The starting design is a 67-residue helical minibinder directed at an SCP2 domain-containing protein from Alphaproteobacteria. All structures and binding effects described here are computed, and none has been measured.

Target sequence: MSRLHSLLHLPPPLLQPFCNIALEAVRRAHPGMFSRMGRHEGAWFEIRPQDAPVAFYLHASGFSARLVVQPVAKAPPFPPAATMTAPLAILMALLSGSADGDALFFGRDLHITGNMEAVLALRNALDAATINLHEDLTGLLGPLSILLPGTCP

Starting design: SKKLKKKLKKAIKYFKKNFPNGKEYRIAMDFFEPLIDHEDDDEDDKILLALFLLLFKQLIKKAKKKQ

This is the structural model for those sequences.
Amino acid sequence: MSRLHSLLHLPPPLLQPFCNIALEAVRRAHPGMFSRMGRHEGAWFEIRPQDAPVAFYLHASGFSARLVVQPVAKAPPFPPAATMTAPLAILMALLSGSADGDALFFGRDLHITGNMEAVLALRNALDAATINLHEDLTGLLGPLSILLPGTCP
Amino acid sequence: SKKLKKKLKKAIKYFKKNFPNGKEYRIAMDFFEPLIDHEDDDEDDKILLALFLLLFKQLIKKAKKKQ
Repeated sequence: MSRLHSLLHLPPPLLQPFCNIALEAVRRAHPGMFSRMGRHEGAWFEIRPQDAPVAFYLHASGFSARLVVQPVAKAPPFPPAATMTAPLAILMALLSGSADGDALFFGRDLHITGNMEAVLALRNALDAATINLHEDLTGLLGPLSILLPGTCP
Repeated sequence: SKKLKKKLKKAIKYFKKNFPNGKEYRIAMDFFEPLIDHEDDDEDDKILLALFLLLFKQLIKKAKKKQ
């Protein structure tokens, strides 16, 4: 695990903008991905990387998606339908829909509690989207002129 | 990815010149500055570069609103 893992050791208030950015990039690139979840759209999911001191809370709503990061000891912002606990590398591989998703999903490294139907709905949405976080973030960047105004002081 | 590293270098220079006292800028700069000199074959490094440039865009927008 490299600098991405190290990033998760920053204080959660500094991490929240990265969560917002990552979610925006994914939603822009994969519109309607949460709509595939049917009756489970709008559920909250708790995602706990075992190798980081934070937890993530995903509101899987096509209309109002949110990704909240908090210290592991803090109460969830909303009651999650399910909790998924694994090392960060496993969670990132599941996000991307990598080649052996069934082995990762049903393997011993991923612990799931709560509403399994909701988790399977989320997994199906992720698999169908085939998220590539690097490509999605790059697509959101746009022209460099947006980052450096034309009238720089 | 070389193109992104050039953008990162320009973004860091712009922040240092225009927002030298921002605490959140300092933390972001210190974390991402080492990526300028690194050969970019790690997927995590590509994600981090893109995250930084997008954060940079957001921070510039926020700083302009305060002025």

The binder's third helix lays Ile47, Leu48, Leu51, Leu54 and Leu55 across a hydrophobic target surface that includes Leu7, Phe18, Ile21 and Leu137. Its second helix covers target Leu7 and Leu14, while its first reaches the target's C-terminal stretch. Binder Asp45 forms a salt bridge with target Arg3. Each variant is compared with the reference, the best design so far. Residues belong to the binder unless marked as the target's.

## Positions 54 and 58

Tyrosine goes in place of Leu54, which packs against target Ile21, Leu137, Leu140 and Leu141, and serine in place of Gln58, which grazes target Ile21. The swaps are predicted to render the binder less potent. No reliable pose emerges, although a bulky, polar-tipped ring may suit this aliphatic pocket poorly.

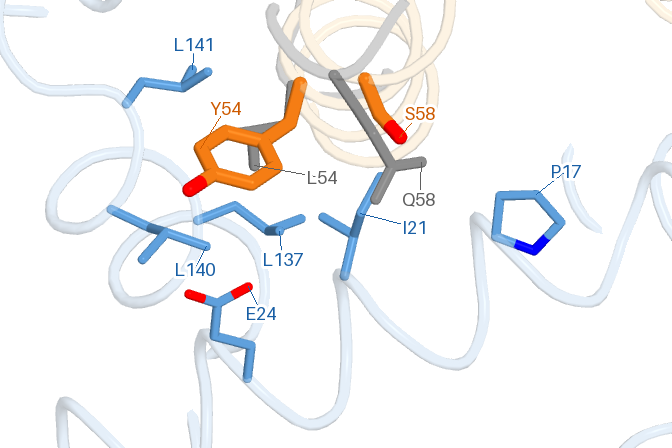
Tyrosine in place of Leu54 and serine in place of Gln58 near target Ile21, Leu137 and Leu140, with old side chains gray, new ones orange and target residues blue. Throughout, dashed lines are the polar contacts of just the one model drawn; the description keeps to bonds found in a majority of the models.

## Positions 14 and 46

This variant has phenylalanine in place of Tyr14, which touches target Pro149, and leucine in place of Lys46, which touches target His134. Compared with the reference, it shows essentially unchanged predicted affinity. Phe14 makes no lasting contact, while Leu46 meets both target residues, so loss and gain may cancel.

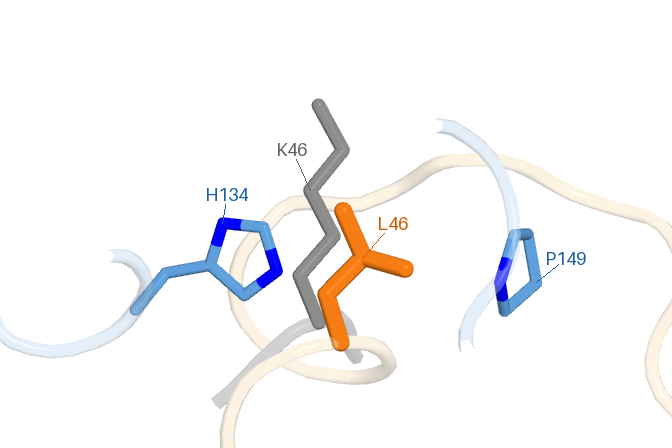
Leucine in place of Lys46, with target His134 and Pro149.

## Positions 51 and 64

Valine goes in place of Leu51, which lies against target Phe18 and Leu137, and arginine in place of Lys64, beside target Pro149. The variant is expected to bind far worse. It cannot be placed confidently on the target. Shorter valine may leave a central cavity, though its effect is not separable from arginine's.

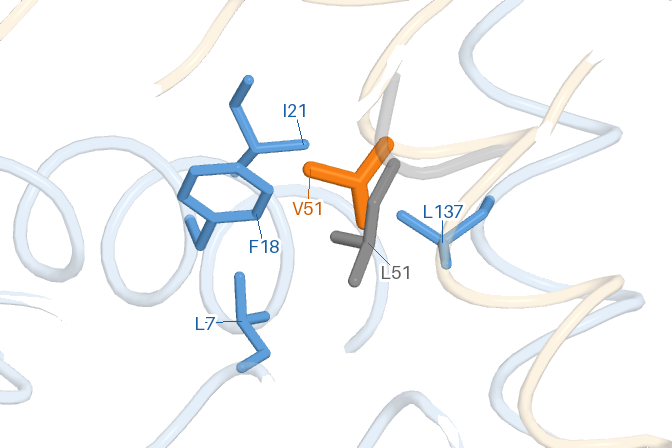
Valine in place of Leu51, with target Phe18 and Leu137.

## Positions 44 and 55

Glutamate goes in place of Asp44, which hydrogen-bonds to target Ser2 and touches target Leu4, and phenylalanine in place of Leu55, which contacts target Phe18 and Ile21. Together they make predicted binding stronger, and the variant becomes the reference. Glu44 keeps the same partners, while Phe55 meets target Pro17 and Phe18, which Leu51 no longer touches. Packing between rings may contribute.

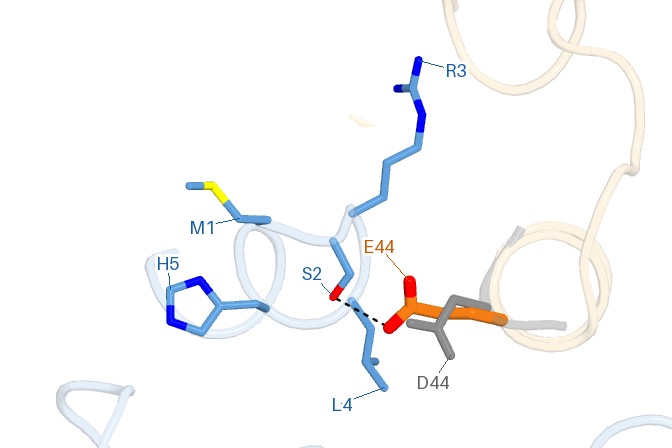
Glutamate in place of Asp44, with target Ser2 and Leu4.

## Positions 27, 44, 48 and 60

The swaps are glutamate in place of Ile27 (on target Leu14), aspartate in place of Glu44 (on target Ser2 and Leu4), isoleucine in place of Leu48 (on target Arg3, Leu4 and Leu7) and alanine in place of Ile60 (on target Leu147). Modelled binding is diminished. Glu27 only grazes its partner, Asp44 lacks the hydrogen bond, Ile48 misses target Leu7 and Ala60 loses contact. These losses may add up.

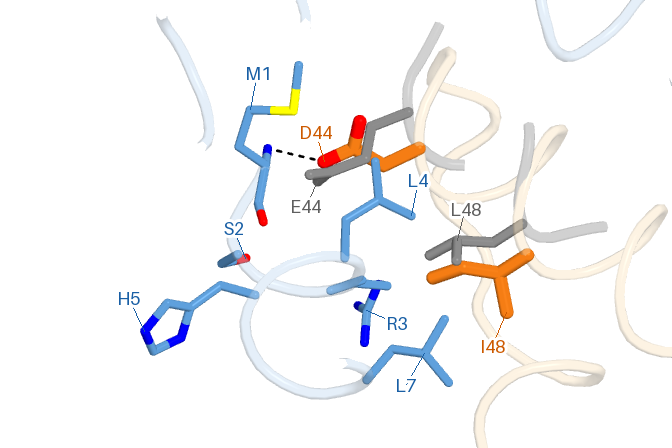
Aspartate in place of Glu44 and isoleucine in place of Leu48, with target Ser2, Leu4 and Leu7.

## Position 57

Tyrosine in place of Lys57, here touching target Ile146, leaves the binder about equally good in prediction. The ring rests on target Leu144 instead, apparently trading one peripheral contact for another.

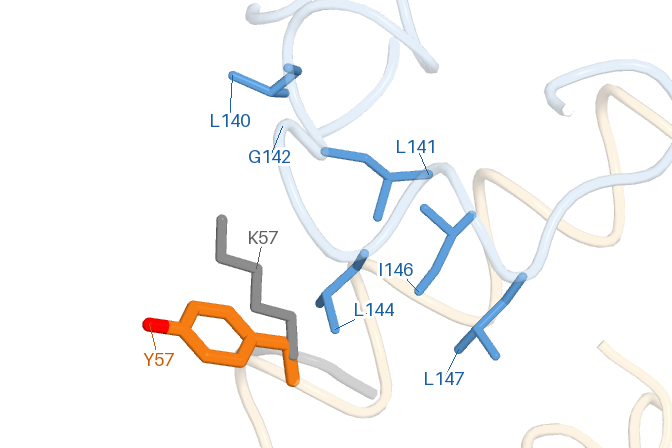
Tyrosine in place of Lys57, with target Leu144 and Ile146.

## Positions 28 and 50

Valine goes in place of Ala28, which brushes target Leu14, and glutamine in place of Ala50, which sits on target Leu137. The pair is predicted to render the binder more potent and is carried forward. Val28 packs against target Leu14 and Phe18. Gln50 lies along target Leu137 and Leu141 and hydrogen-bonds to target Thr138 and His134, including the latter's backbone. Both probably fill space that alanine leaves empty.

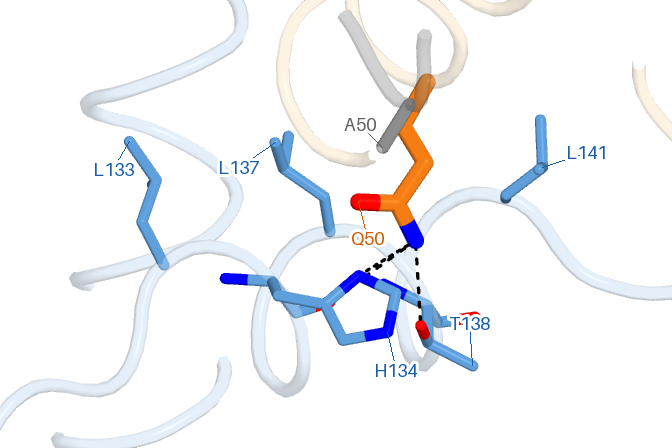
Glutamine in place of Ala50, with target His134, Leu137 and Thr138.

## Position 27

With proline in place of Ile27, which contacts target Leu14, the binder shows a gain in predicted affinity and becomes the reference. Proline keeps that contact, and Tyr25 takes over from Glu24 against the same leucine. Near the start of the second helix, proline may steady the backbone in a favorable position.

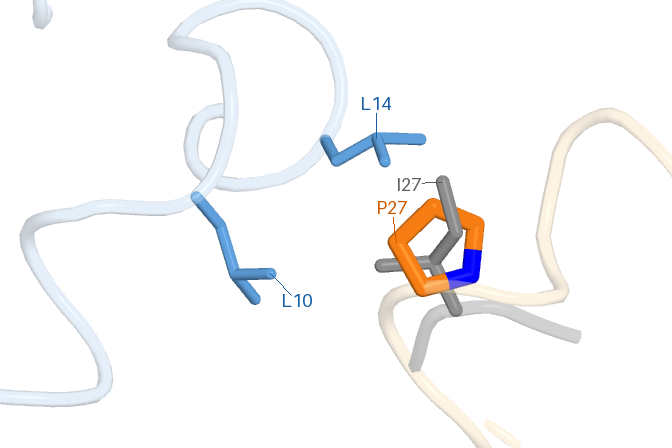
Proline in place of Ile27, with target Leu10 and Leu14.

## Position 57 with arginine

With arginine in place of Lys57, now against target Leu147, the binder is expected to bind about the same. Arginine hydrogen-bonds to the backbone of target Leu140 and Leu141, but competition from water may limit the benefit.

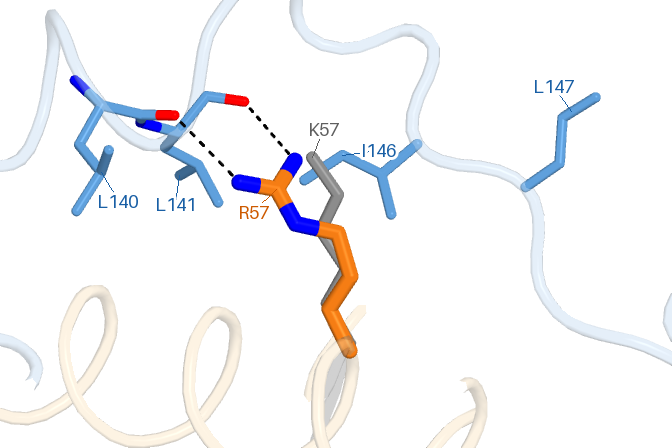
Arginine in place of Lys57, with target Leu140, Leu141 and Leu147.

## Positions 32, 46, 60 and 63

Tyrosine goes in place of Phe32, on target Leu7 and Phe18, and aspartate in place of Lys46, on target His134. Valine in place of Ile60 and lysine in place of Ala63 alter sites without steady contacts. The swaps make computed binding stronger, and all are kept. Tyr32 retains only target Phe18, Asp46 stays on target His134, and the other two remain uninvolved. Leu53 gains target Leu141, while Gln50 loses a hydrogen bond to target His134. These contacts do not explain the gain.

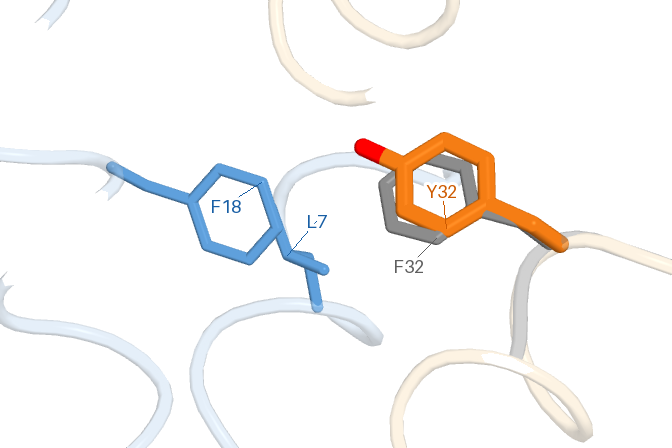
Tyrosine in place of Phe32, with target Leu7 and Phe18.

## Positions 10, 24, 53 and 56

Methionine goes in place of Glu24, which skims target Leu14, and phenylalanine in place of Leu53, which packs against target Leu141. Glutamine in place of Lys10 and histidine in place of Phe56 change residues without stable contacts. Predicted binding is greatly diminished. No trustworthy pose results; crowding at position 53 or a disturbed binder fold are possible causes.

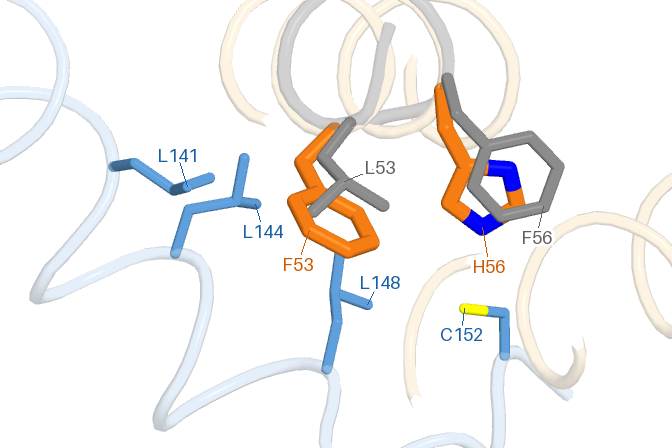
Phenylalanine in place of Leu53 and histidine in place of Phe56, laid onto the reference's pose near target Leu141, Leu144 and Leu148.

## Position 3

Glutamate in place of Lys3, which has no consistent partner, leaves an about equally good binder by prediction. Glu3 touches target Leu144, but a charged side chain probably gains little from leucine.

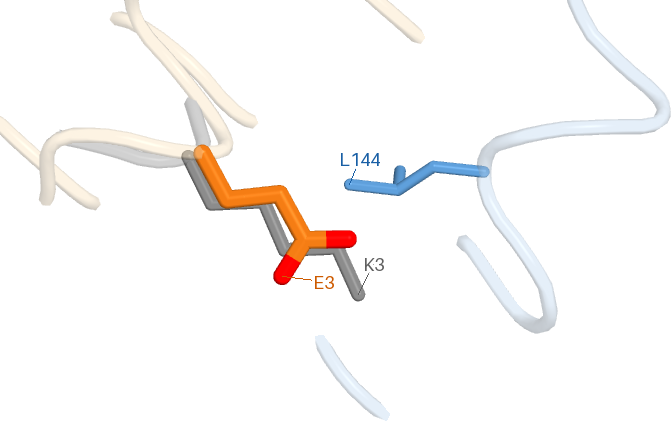
Glutamate in place of Lys3, with target Leu144.

## Positions 14, 31, 54 and 57

The swaps are lysine in place of Tyr14 (no steady contact), methionine in place of Phe31 (on target Arg3, Ser6 and Leu7), tryptophan in place of Leu54 (on target Ile21, Leu140 and Leu141) and isoleucine in place of Lys57 (on target Leu144). They are predicted to render the binder less potent. Met31 exchanges target Arg3 for Leu10, and neither Lys14 nor Ile57 holds a contact. Trp54 keeps leucine's partners, but Gln58 loses target Ile21. As with tyrosine, a large ring at position 54 may fit poorly, though neither is tested alone.

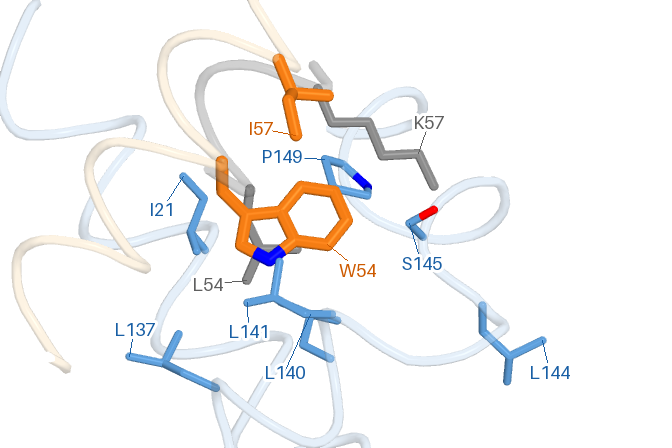
Tryptophan in place of Leu54 and isoleucine in place of Lys57, with target Ile21, Leu140, Leu141 and Leu144.

## Positions 32, 43, 44 and 46

Leucine goes in place of Tyr32, on target Phe18, and aspartate in place of Glu44, hydrogen-bonded to target Ser2 and the Leu4 backbone. Aspartate in place of Glu43 and threonine in place of Asp46 alter contacts with target His134. Against the reference, the variant shows a large loss of predicted affinity. Leu32 and Asp43 disengage, Asp44 shifts to target Met1, and Thr46 stays on target His134. Val28 also loses target Phe18, although Phe52 gains it. Shorter side chains may loosen several anchors at once.

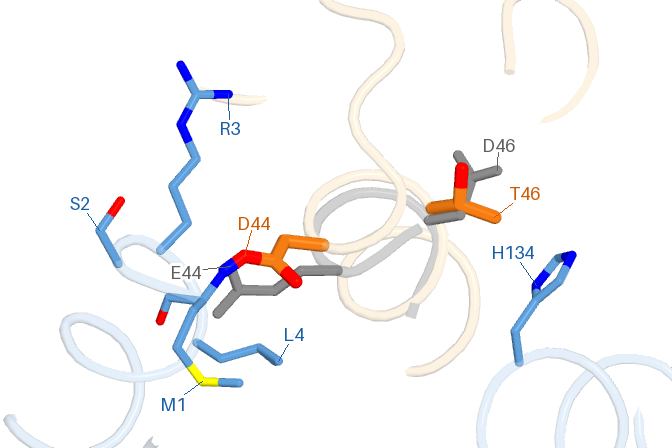
Aspartate in place of Glu44 and threonine in place of Asp46, with target Met1, Ser2, Leu4 and His134.

## Positions 38 and 57

Aspartate goes in place of the loop residue His38, hydrogen-bonded to target Arg3, and arginine in place of Lys57, on target Leu144. The variant is expected to bind about the same. Asp38 loses contact while Arg57 keeps its partner, suggesting that the loop's bond matters little.

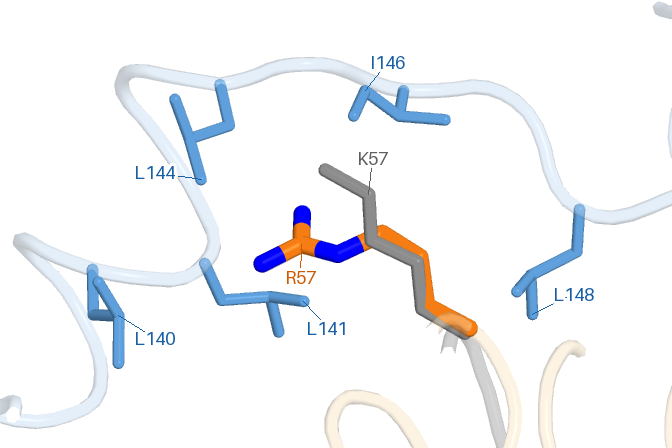
Arginine in place of Lys57, with target Leu141 and Leu144.

## Position 57 alone

By itself, arginine in place of Lys57, on target Leu144, makes modelled binding little different. It touches target Leu147 and again bonds to the backbone of target Leu140 and Leu141. Its shifting partners suggest a mobile edge of the interface.

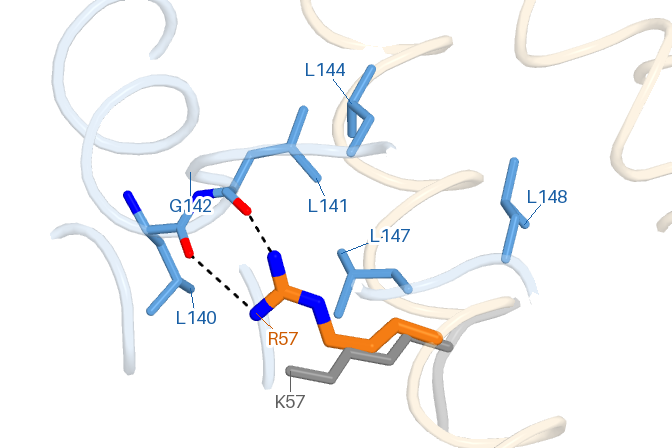
Arginine in place of Lys57, with target Leu140, Leu141, Leu144 and Leu147.

## Position 38 alone

With only aspartate in place of His38, which bonds to and packs against target Arg3, predicted binding is roughly preserved. A salt bridge to that arginine forms, perhaps adding little because Asp45 already pairs with it.

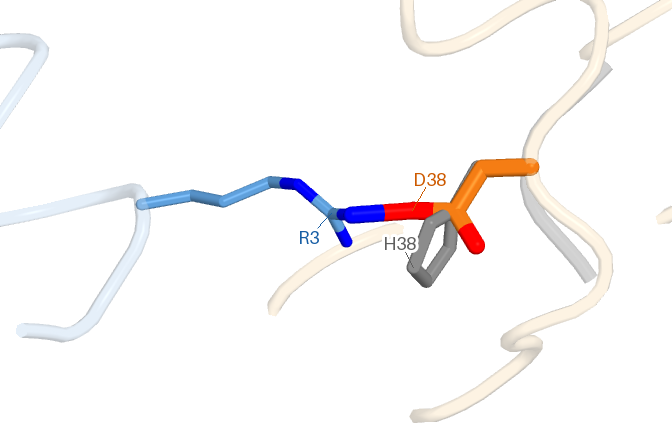
Aspartate in place of His38, with target Arg3.

## What the predictions favor

The best design carries Pro27, Val28, Tyr32, Glu44, Asp46, Gln50, Phe55, Val60 and Lys63. It has a confidently modelled interface and is predicted to bind far better than the start.

Final design: SKKLKKKLKKAIKYFKKNFPNGKEYRPVMDFYEPLIDHEDDDEEDDILLQLFLLFFKQLVKKKKKKQ

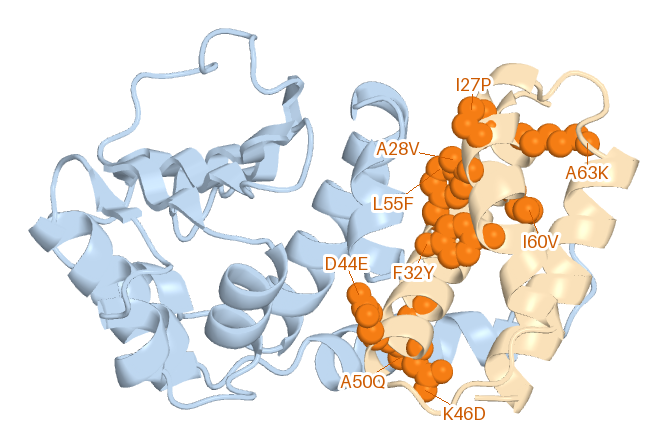
The final complex, with the target pale blue, the binder pale orange and side chains that differ from the start as orange spheres.

The predictions favor a hydrophobic center, with leucines at binder positions 48, 51 and 54 covering target Leu7, Phe18, Ile21 and Leu137 to Leu141. Around it they favor aromatics at 31, 32 and 55, and compact nonpolar residues at 27 and 28 over target Leu14. At the polar rim, the favored arrangement has Glu44 reaching target Ser2 and the Leu4 backbone, Asp45 pairing with target Arg3, and Gln50 bonding to target Thr138 and the His134 backbone.

Only Pro27 improves the prediction in isolation; the other gains belong to groups of swaps. New polar bonds at 38 or 57 bring no clear predicted benefit. With the same caution about grouped swaps, the predictions argue against large rings at 53 or 54, β-branched residues at 48 or 51, nonaromatic residues at 31 or 32, and shortening Glu44.